# Swaps in a nanobody against an RsmD-family RNA methyltransferase

The target is an RsmD-family RNA methyltransferase from Bifidobacteriaceae, possibly one domain of it.

Target sequence: MRIIAGRFKGVPLTTPRSGTRPTTDRTKEAIFSRLDARQRVDGARVLDLYAGTGALGFEALSRGAQSCVFVEYSAPAAKLIAQTATALKAQRAWEPSMSVHVVKAKAERYVEKMAGHHEDGLFDLVLIDPPYAVTTDDCNALLERLVSGELVHTPQAGHDEDRQDEASHDGPEQYGPLPLIMLERSTRSKAPTAPTGWTLADRRDYGETAVFYFSPDCSPAQA

Starting nanobody, numbered sequentially along the chain: EVQLVESGGGVVQPGGSLRLSCAASGFTYRPGGMYWYRQAAGIERELIANITSVGFAHYVDSVKGRFTISRDNSENTMYLQMNSLRAEDTGLYYCAAPDRGSRRPGGLRVIYWGQGTLVTVSS

All structures and outcomes here are computed rather than measured, and real binding may differ.

## Step 1: L108→R

L108, in the binder's CDR3, rests against target Y175 and L178. Swapping it for arginine is predicted to benefit binding, and this variant becomes the working design. R108 keeps both contacts and adds hydrogen bonds to the target backbone at E161, D162 and G176. Its long stem probably stands in for leucine while its tip reaches carbonyl oxygens.

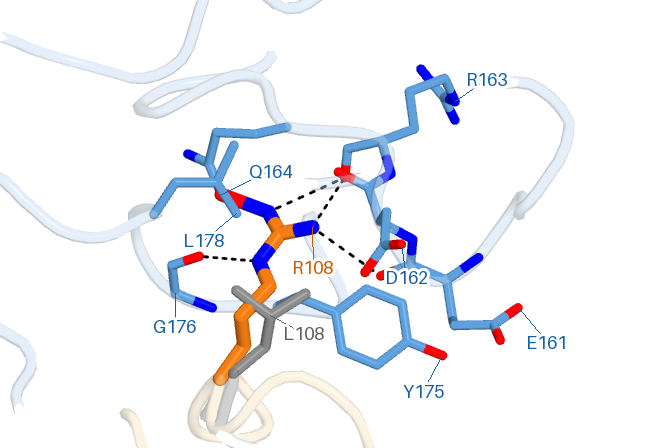
L108→R, with the old side chain gray, the new one orange, and target residues including E161, D162, Y175, G176 and L178 blue. Only one of the repeated predictions is pictured each time, with dashes for its possible hydrogen bonds; some don't hold up in repeat predictions, and the text doesn't count them.

## Step 2: S53→R

S53, in CDR2, hydrogen-bonds to target D42 through both backbone and hydroxyl. With arginine here, predicted affinity falls, so serine stays. R53 forms a salt bridge with target E95, but the D42 bonds disappear, the pose shifts, and binder V54, F56 and H58 lose some packing. The new ion pair apparently cannot repay unseating CDR2.

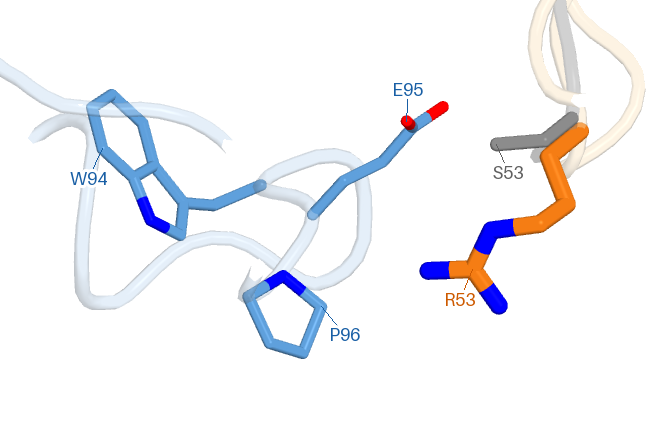
S53→R near target W94, E95 and P96, with the old binder laid onto the new pose.

## Step 3: G107→N

The backbone of G107, in CDR3, hydrogen-bonds to target D120. Relative to the working design, modelled binding deteriorates sharply with asparagine, and the swap is dropped. N107 trades that bond for one to target D124 and leans on target R45, while binder R103 loses its bond to target G43. A side chain here seems to disturb the loop's fit.

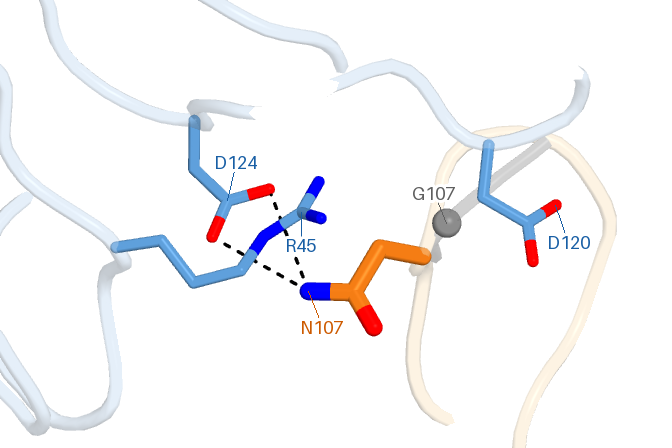
G107→N with target R45, D120 and D124.

## Step 4: G106→E

Next door, binder G106 also bonds to target D120 through its backbone. Judged against the working design, the glutamate variant's predicted hold is looser, so glycine remains. The bond survives, and the contacts don't explain the loss. The loop may need glycine's conformational freedom, and nearby target acids could add repulsion.

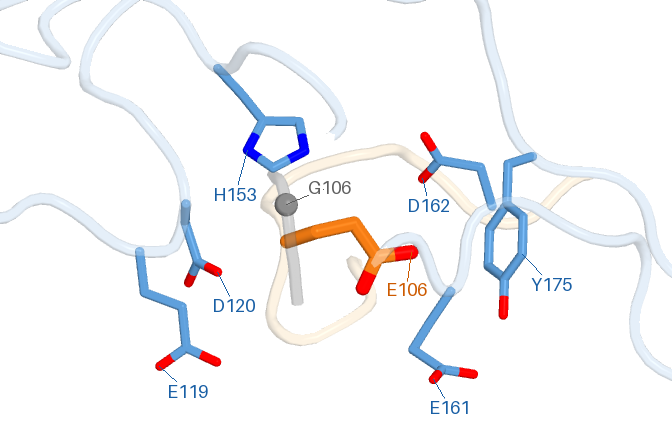
G106→E with target residues including E119, D120, E161 and D162.

## Step 5: H58→V

H58, in CDR2, lies against D36 and A37 on a target helix. Valine leaves computed binding about level with the working design, which keeps histidine. V58 touches the same residues, suggesting that this position supplies packing with no particular need for an imidazole ring.

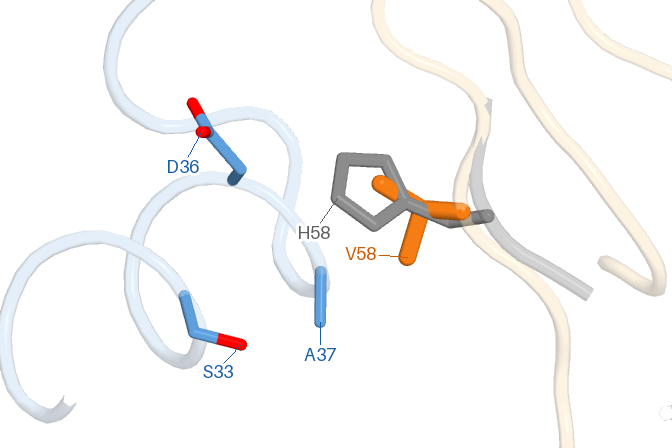
H58→V with target S33, D36 and A37.

## Step 6: G106→S

Serine now replaces binder G106, the backbone partner of target D120. The swap is predicted to be detrimental to binding and is set aside. S106 touches target H153, but neither it nor binder G107 bonds to D120 any longer. Since a small neutral residue also costs something, charge alone is unlikely to explain this position's preference.

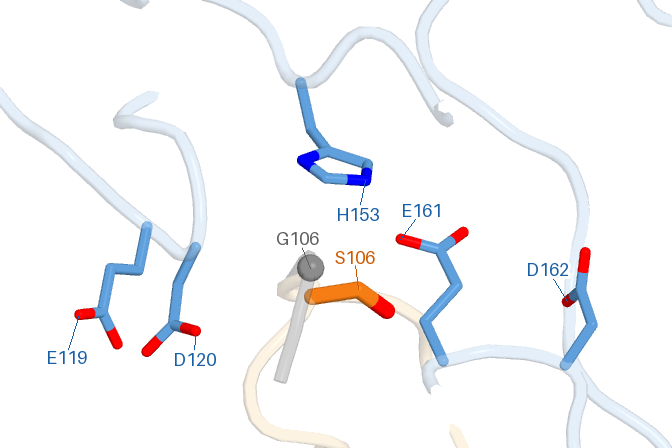
G106→S with target residues including D120 and H153.

## Step 7: H58→N

Binder H58, packed against target D36 and A37, becomes asparagine. Expected affinity falls with this change, and histidine stays. N58 keeps only the A37 contact. Histidine and valine both reach D36 too, so covering that stretch of helix may be what counts.

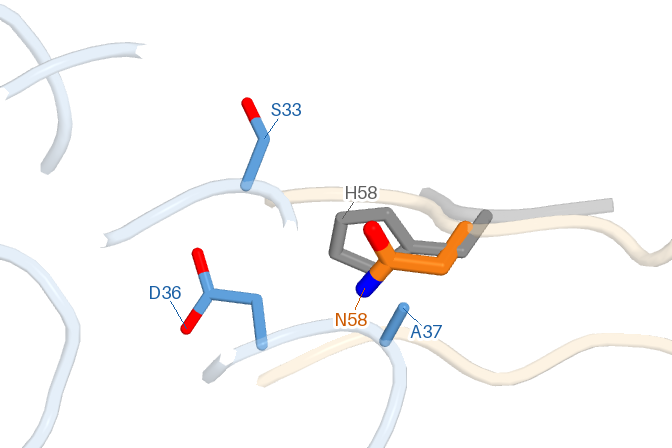
H58→N with target S33, D36 and A37.

## Step 8: I111→A

I111, in CDR3, pairs backbone to backbone with target Q174 and lies along Q174, Y175 and G176. With alanine, modelled binding is essentially unchanged, and the working design retains isoleucine. A111 has no lasting target contact, and the pose shifts. New contacts, including binder Y29 with target P96 and binder S53 with target R7, may compensate.

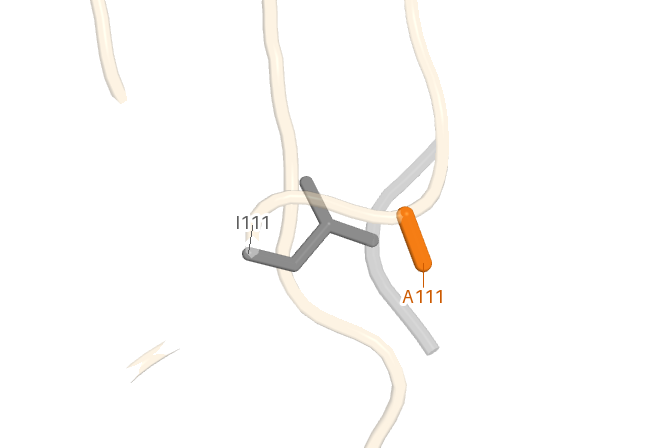
I111→A, with the old binder laid onto the new pose and no target residue close enough to draw.

## Step 9: G106→T

Threonine takes the place of binder G106, whose backbone bonds to target D120. Against the working design, this variant's predicted hold is much looser, and it is discarded. T106 keeps the bond and touches target H153, but binder G107 loses its own bond to D120. Glutamate, serine and threonine all trail glycine, which suggests a backbone shape that suits side chains poorly, especially a β-branched one.

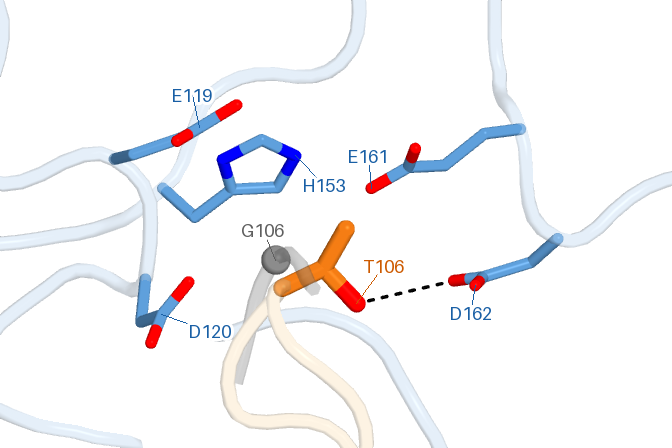
G106→T with target residues including D120 and H153.

## Step 10: R108→N

Binder R108 lies against target Y175 and L178 and bonds to the backbone of E161, D162 and G176. Asparagine brings computed binding down, so arginine is retained. N108 holds only the Y175 contact, and binder G107 lets go of target D120. Asparagine can donate hydrogen bonds too, but probably lacks the reach.

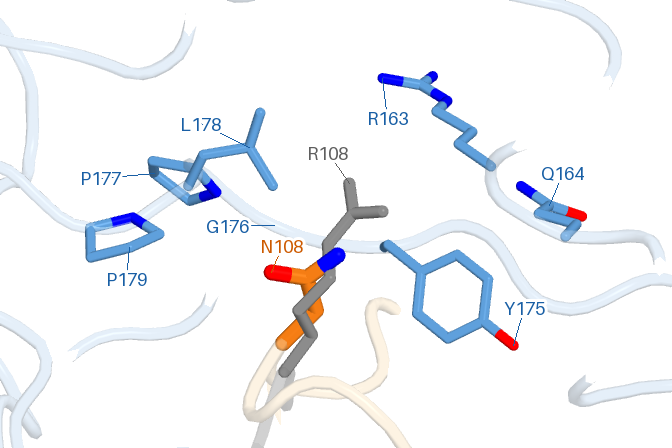
R108→N with target residues including Y175, G176 and L178.

## Step 11: N50→D

In the working design, N50 of CDR2 only grazes target D36 and Q39. Aspartate is predicted to benefit binding and is carried forward. D50 makes a hydrogen bond to Q39. The side chain hardly changes in size, so the likely gain is that a carboxylate accepts a bond from the glutamine amide more strongly.

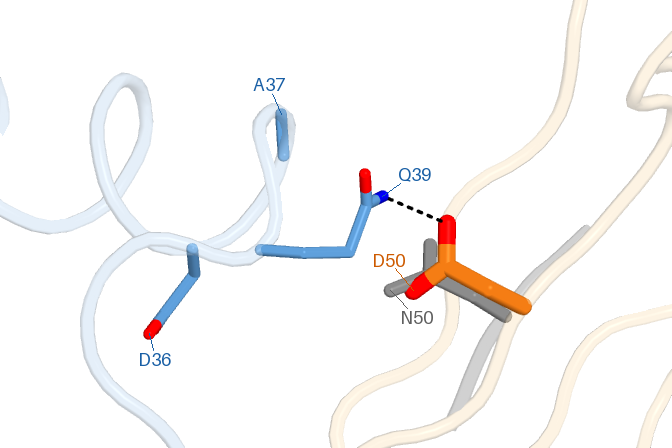
N50→D with target D36, A37 and Q39.

## Step 12: R104→G

R104, in CDR3, leans on target Y175. When it is cut back to glycine, predicted affinity rises, and the swap joins the working design. G104 merely brushes target D120 and Y175, but binder P105 now settles against that tyrosine. A more flexible backbone plausibly lets the proline ring find the aromatic surface.

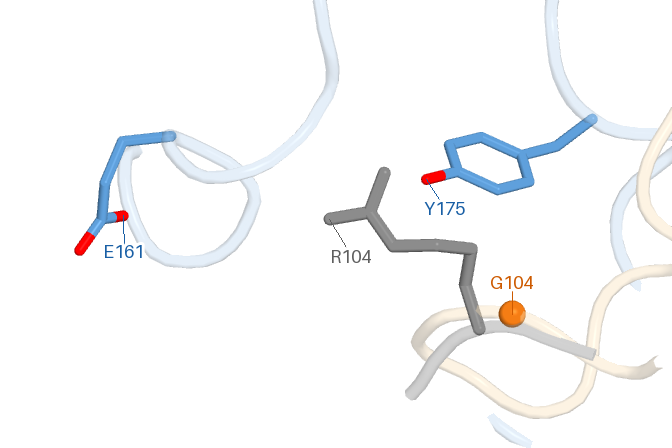
R104→G with target E161 and Y175.

## Step 13: V110→P

V110, also in CDR3, is another partner of target Y175. With proline, modelled binding deteriorates severely, so valine stays. P110 makes no stable contact, the pose shifts, and binder P105 leaves Y175 as well. Proline's constrained backbone probably distorts the segment where binder R109 and I111 pair with the target's main chain.

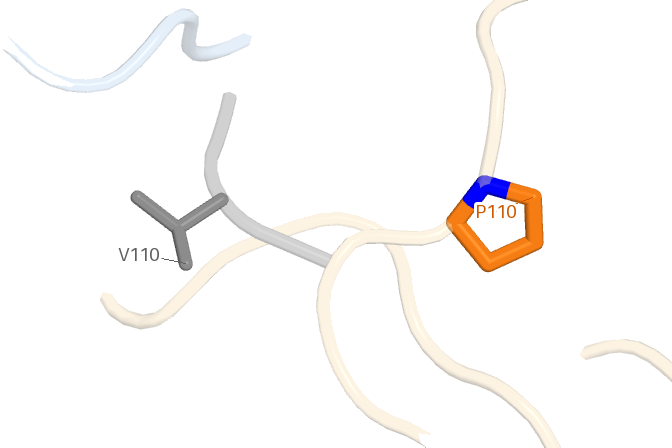
V110→P, with the old binder laid onto the new pose and no target residue close enough to draw.

## Step 14: G104→P

Binder G104, in only glancing contact with target D120 and Y175, becomes proline. The predicted hold is looser than the working design's, and glycine is kept. P104 finds no steady partner, binder P105 comes off Y175, and binder G106 and G107 lose their bonds to D120. This fits the idea that flexibility at 104 helps seat the residues that follow.

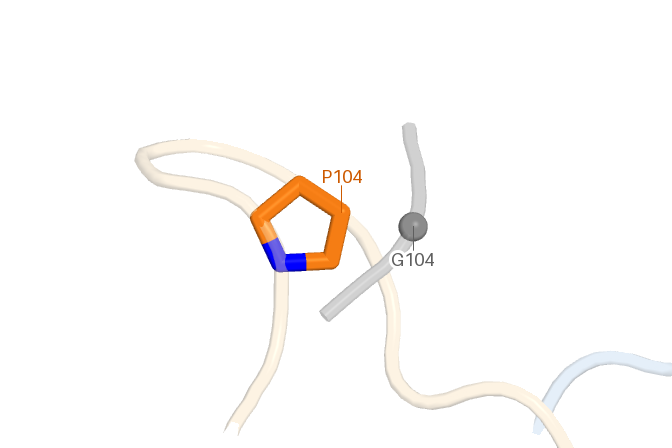
G104→P, with the old binder laid onto the new pose and no target residue near enough to show.

## Step 15: R100→L

R100, in CDR3, forms a salt bridge with target E95 and bonds to the backbone of target G64, while sitting near the like charge of target R7. Leucine sends computed binding up and enters the working design. L100 rests on target G43, and binder Y29 gains hydrogen bonds to target E95 and S97, although binder R109 loses its bond to target D42. Relief from repulsion and the new bonds may together outweigh the lost salt bridge.

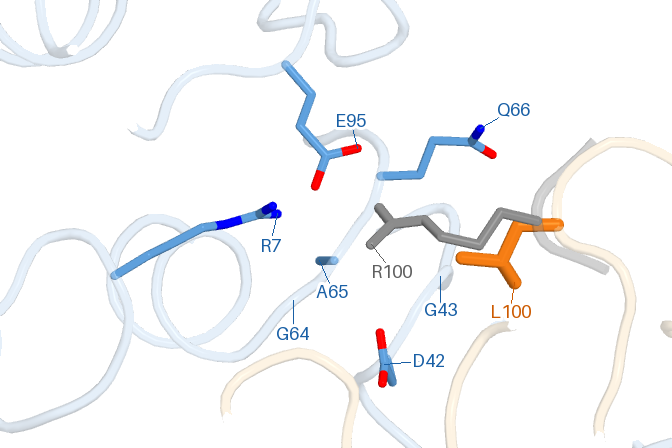
R100→L with target residues including R7, G43, G64 and E95.

## Step 16: I111→G

Binder I111 still lies along target Q174 to G176, backbone-bonded to Q174. Glycine is predicted to be highly detrimental to binding and is not adopted. G111 has no steady contact, the pose shifts, and binder Y29 loses its new bonds. Alanine also lost contact here yet was tolerated, so the local contacts don't explain the gap. Glycine may loosen the strand too much, or the intervening swaps may have made the shift costlier.

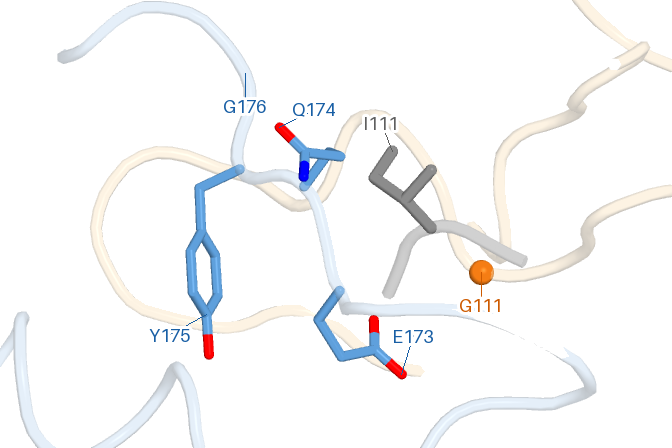
I111→G with target E173, Q174, Y175 and G176.

## Step 17: P105→H

P105, in CDR3, sits against target Y175. With histidine in its place, expected affinity holds roughly steady, and the working design keeps proline. H105 lies against target H159 instead, apparently exchanging one ring contact for another of similar worth.

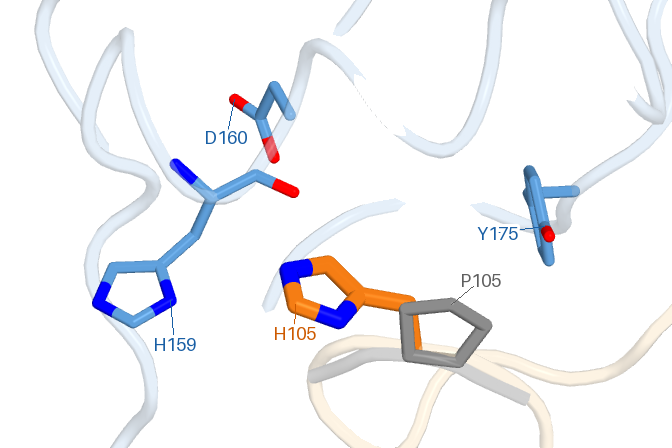
P105→H with target H159, D160 and Y175.

## The best design and what the target wants

The top-ranked variant carries N50→D, R100→L, R104→G and L108→R. It is predicted to bind far better than the start, and its interface is modelled with confidence.

Final sequence: EVQLVESGGGVVQPGGSLRLSCAASGFTYRPGGMYWYRQAAGIERELIADITSVGFAHYVDSVKGRFTISRDNSENTMYLQMNSLRAEDTGLYYCAAPDLGSRGPGGRRVIYWGQGTLVTVSS

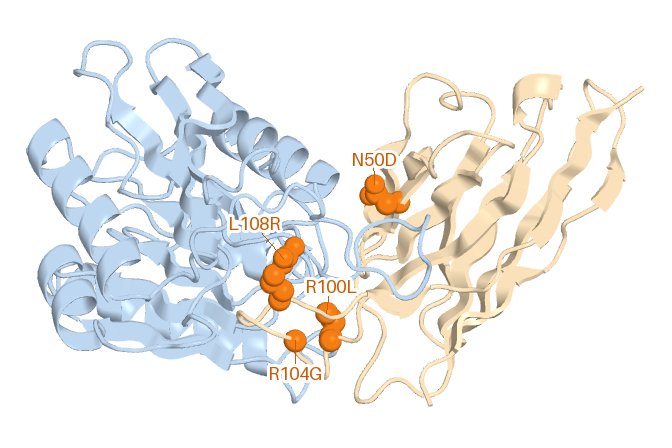
The whole final complex, with the target pale blue, the binder pale orange and the side chains that differ from the start as orange spheres.

The predictions favor a CDR3 laid along the target loop from P172 to L178. Binder P105, R108, V110 and I111 gather around target Y175, while binder R109 and I111 pair with the target backbone. Arginine does best of the residues tried at 108, probably by combining packing with long-reaching hydrogen bonds. Glycine is preferred at binder 104, 106 and 107, near target D120, and leucine beats arginine at binder 100, near target R7.

In CDR2, they favor aspartate at 50 for target Q39, a small hydrogen-bonding serine at 53 for target D42, and histidine or valine at 58 to cover target D36 and A37.

They argue against side chains at binder 106 and 107, proline at 104 or 110, glycine at 111, asparagine at 58 or 108, and arginine at 53. Although the site is rich in acidic residues, positive charge appears to help only where it fits the local geometry.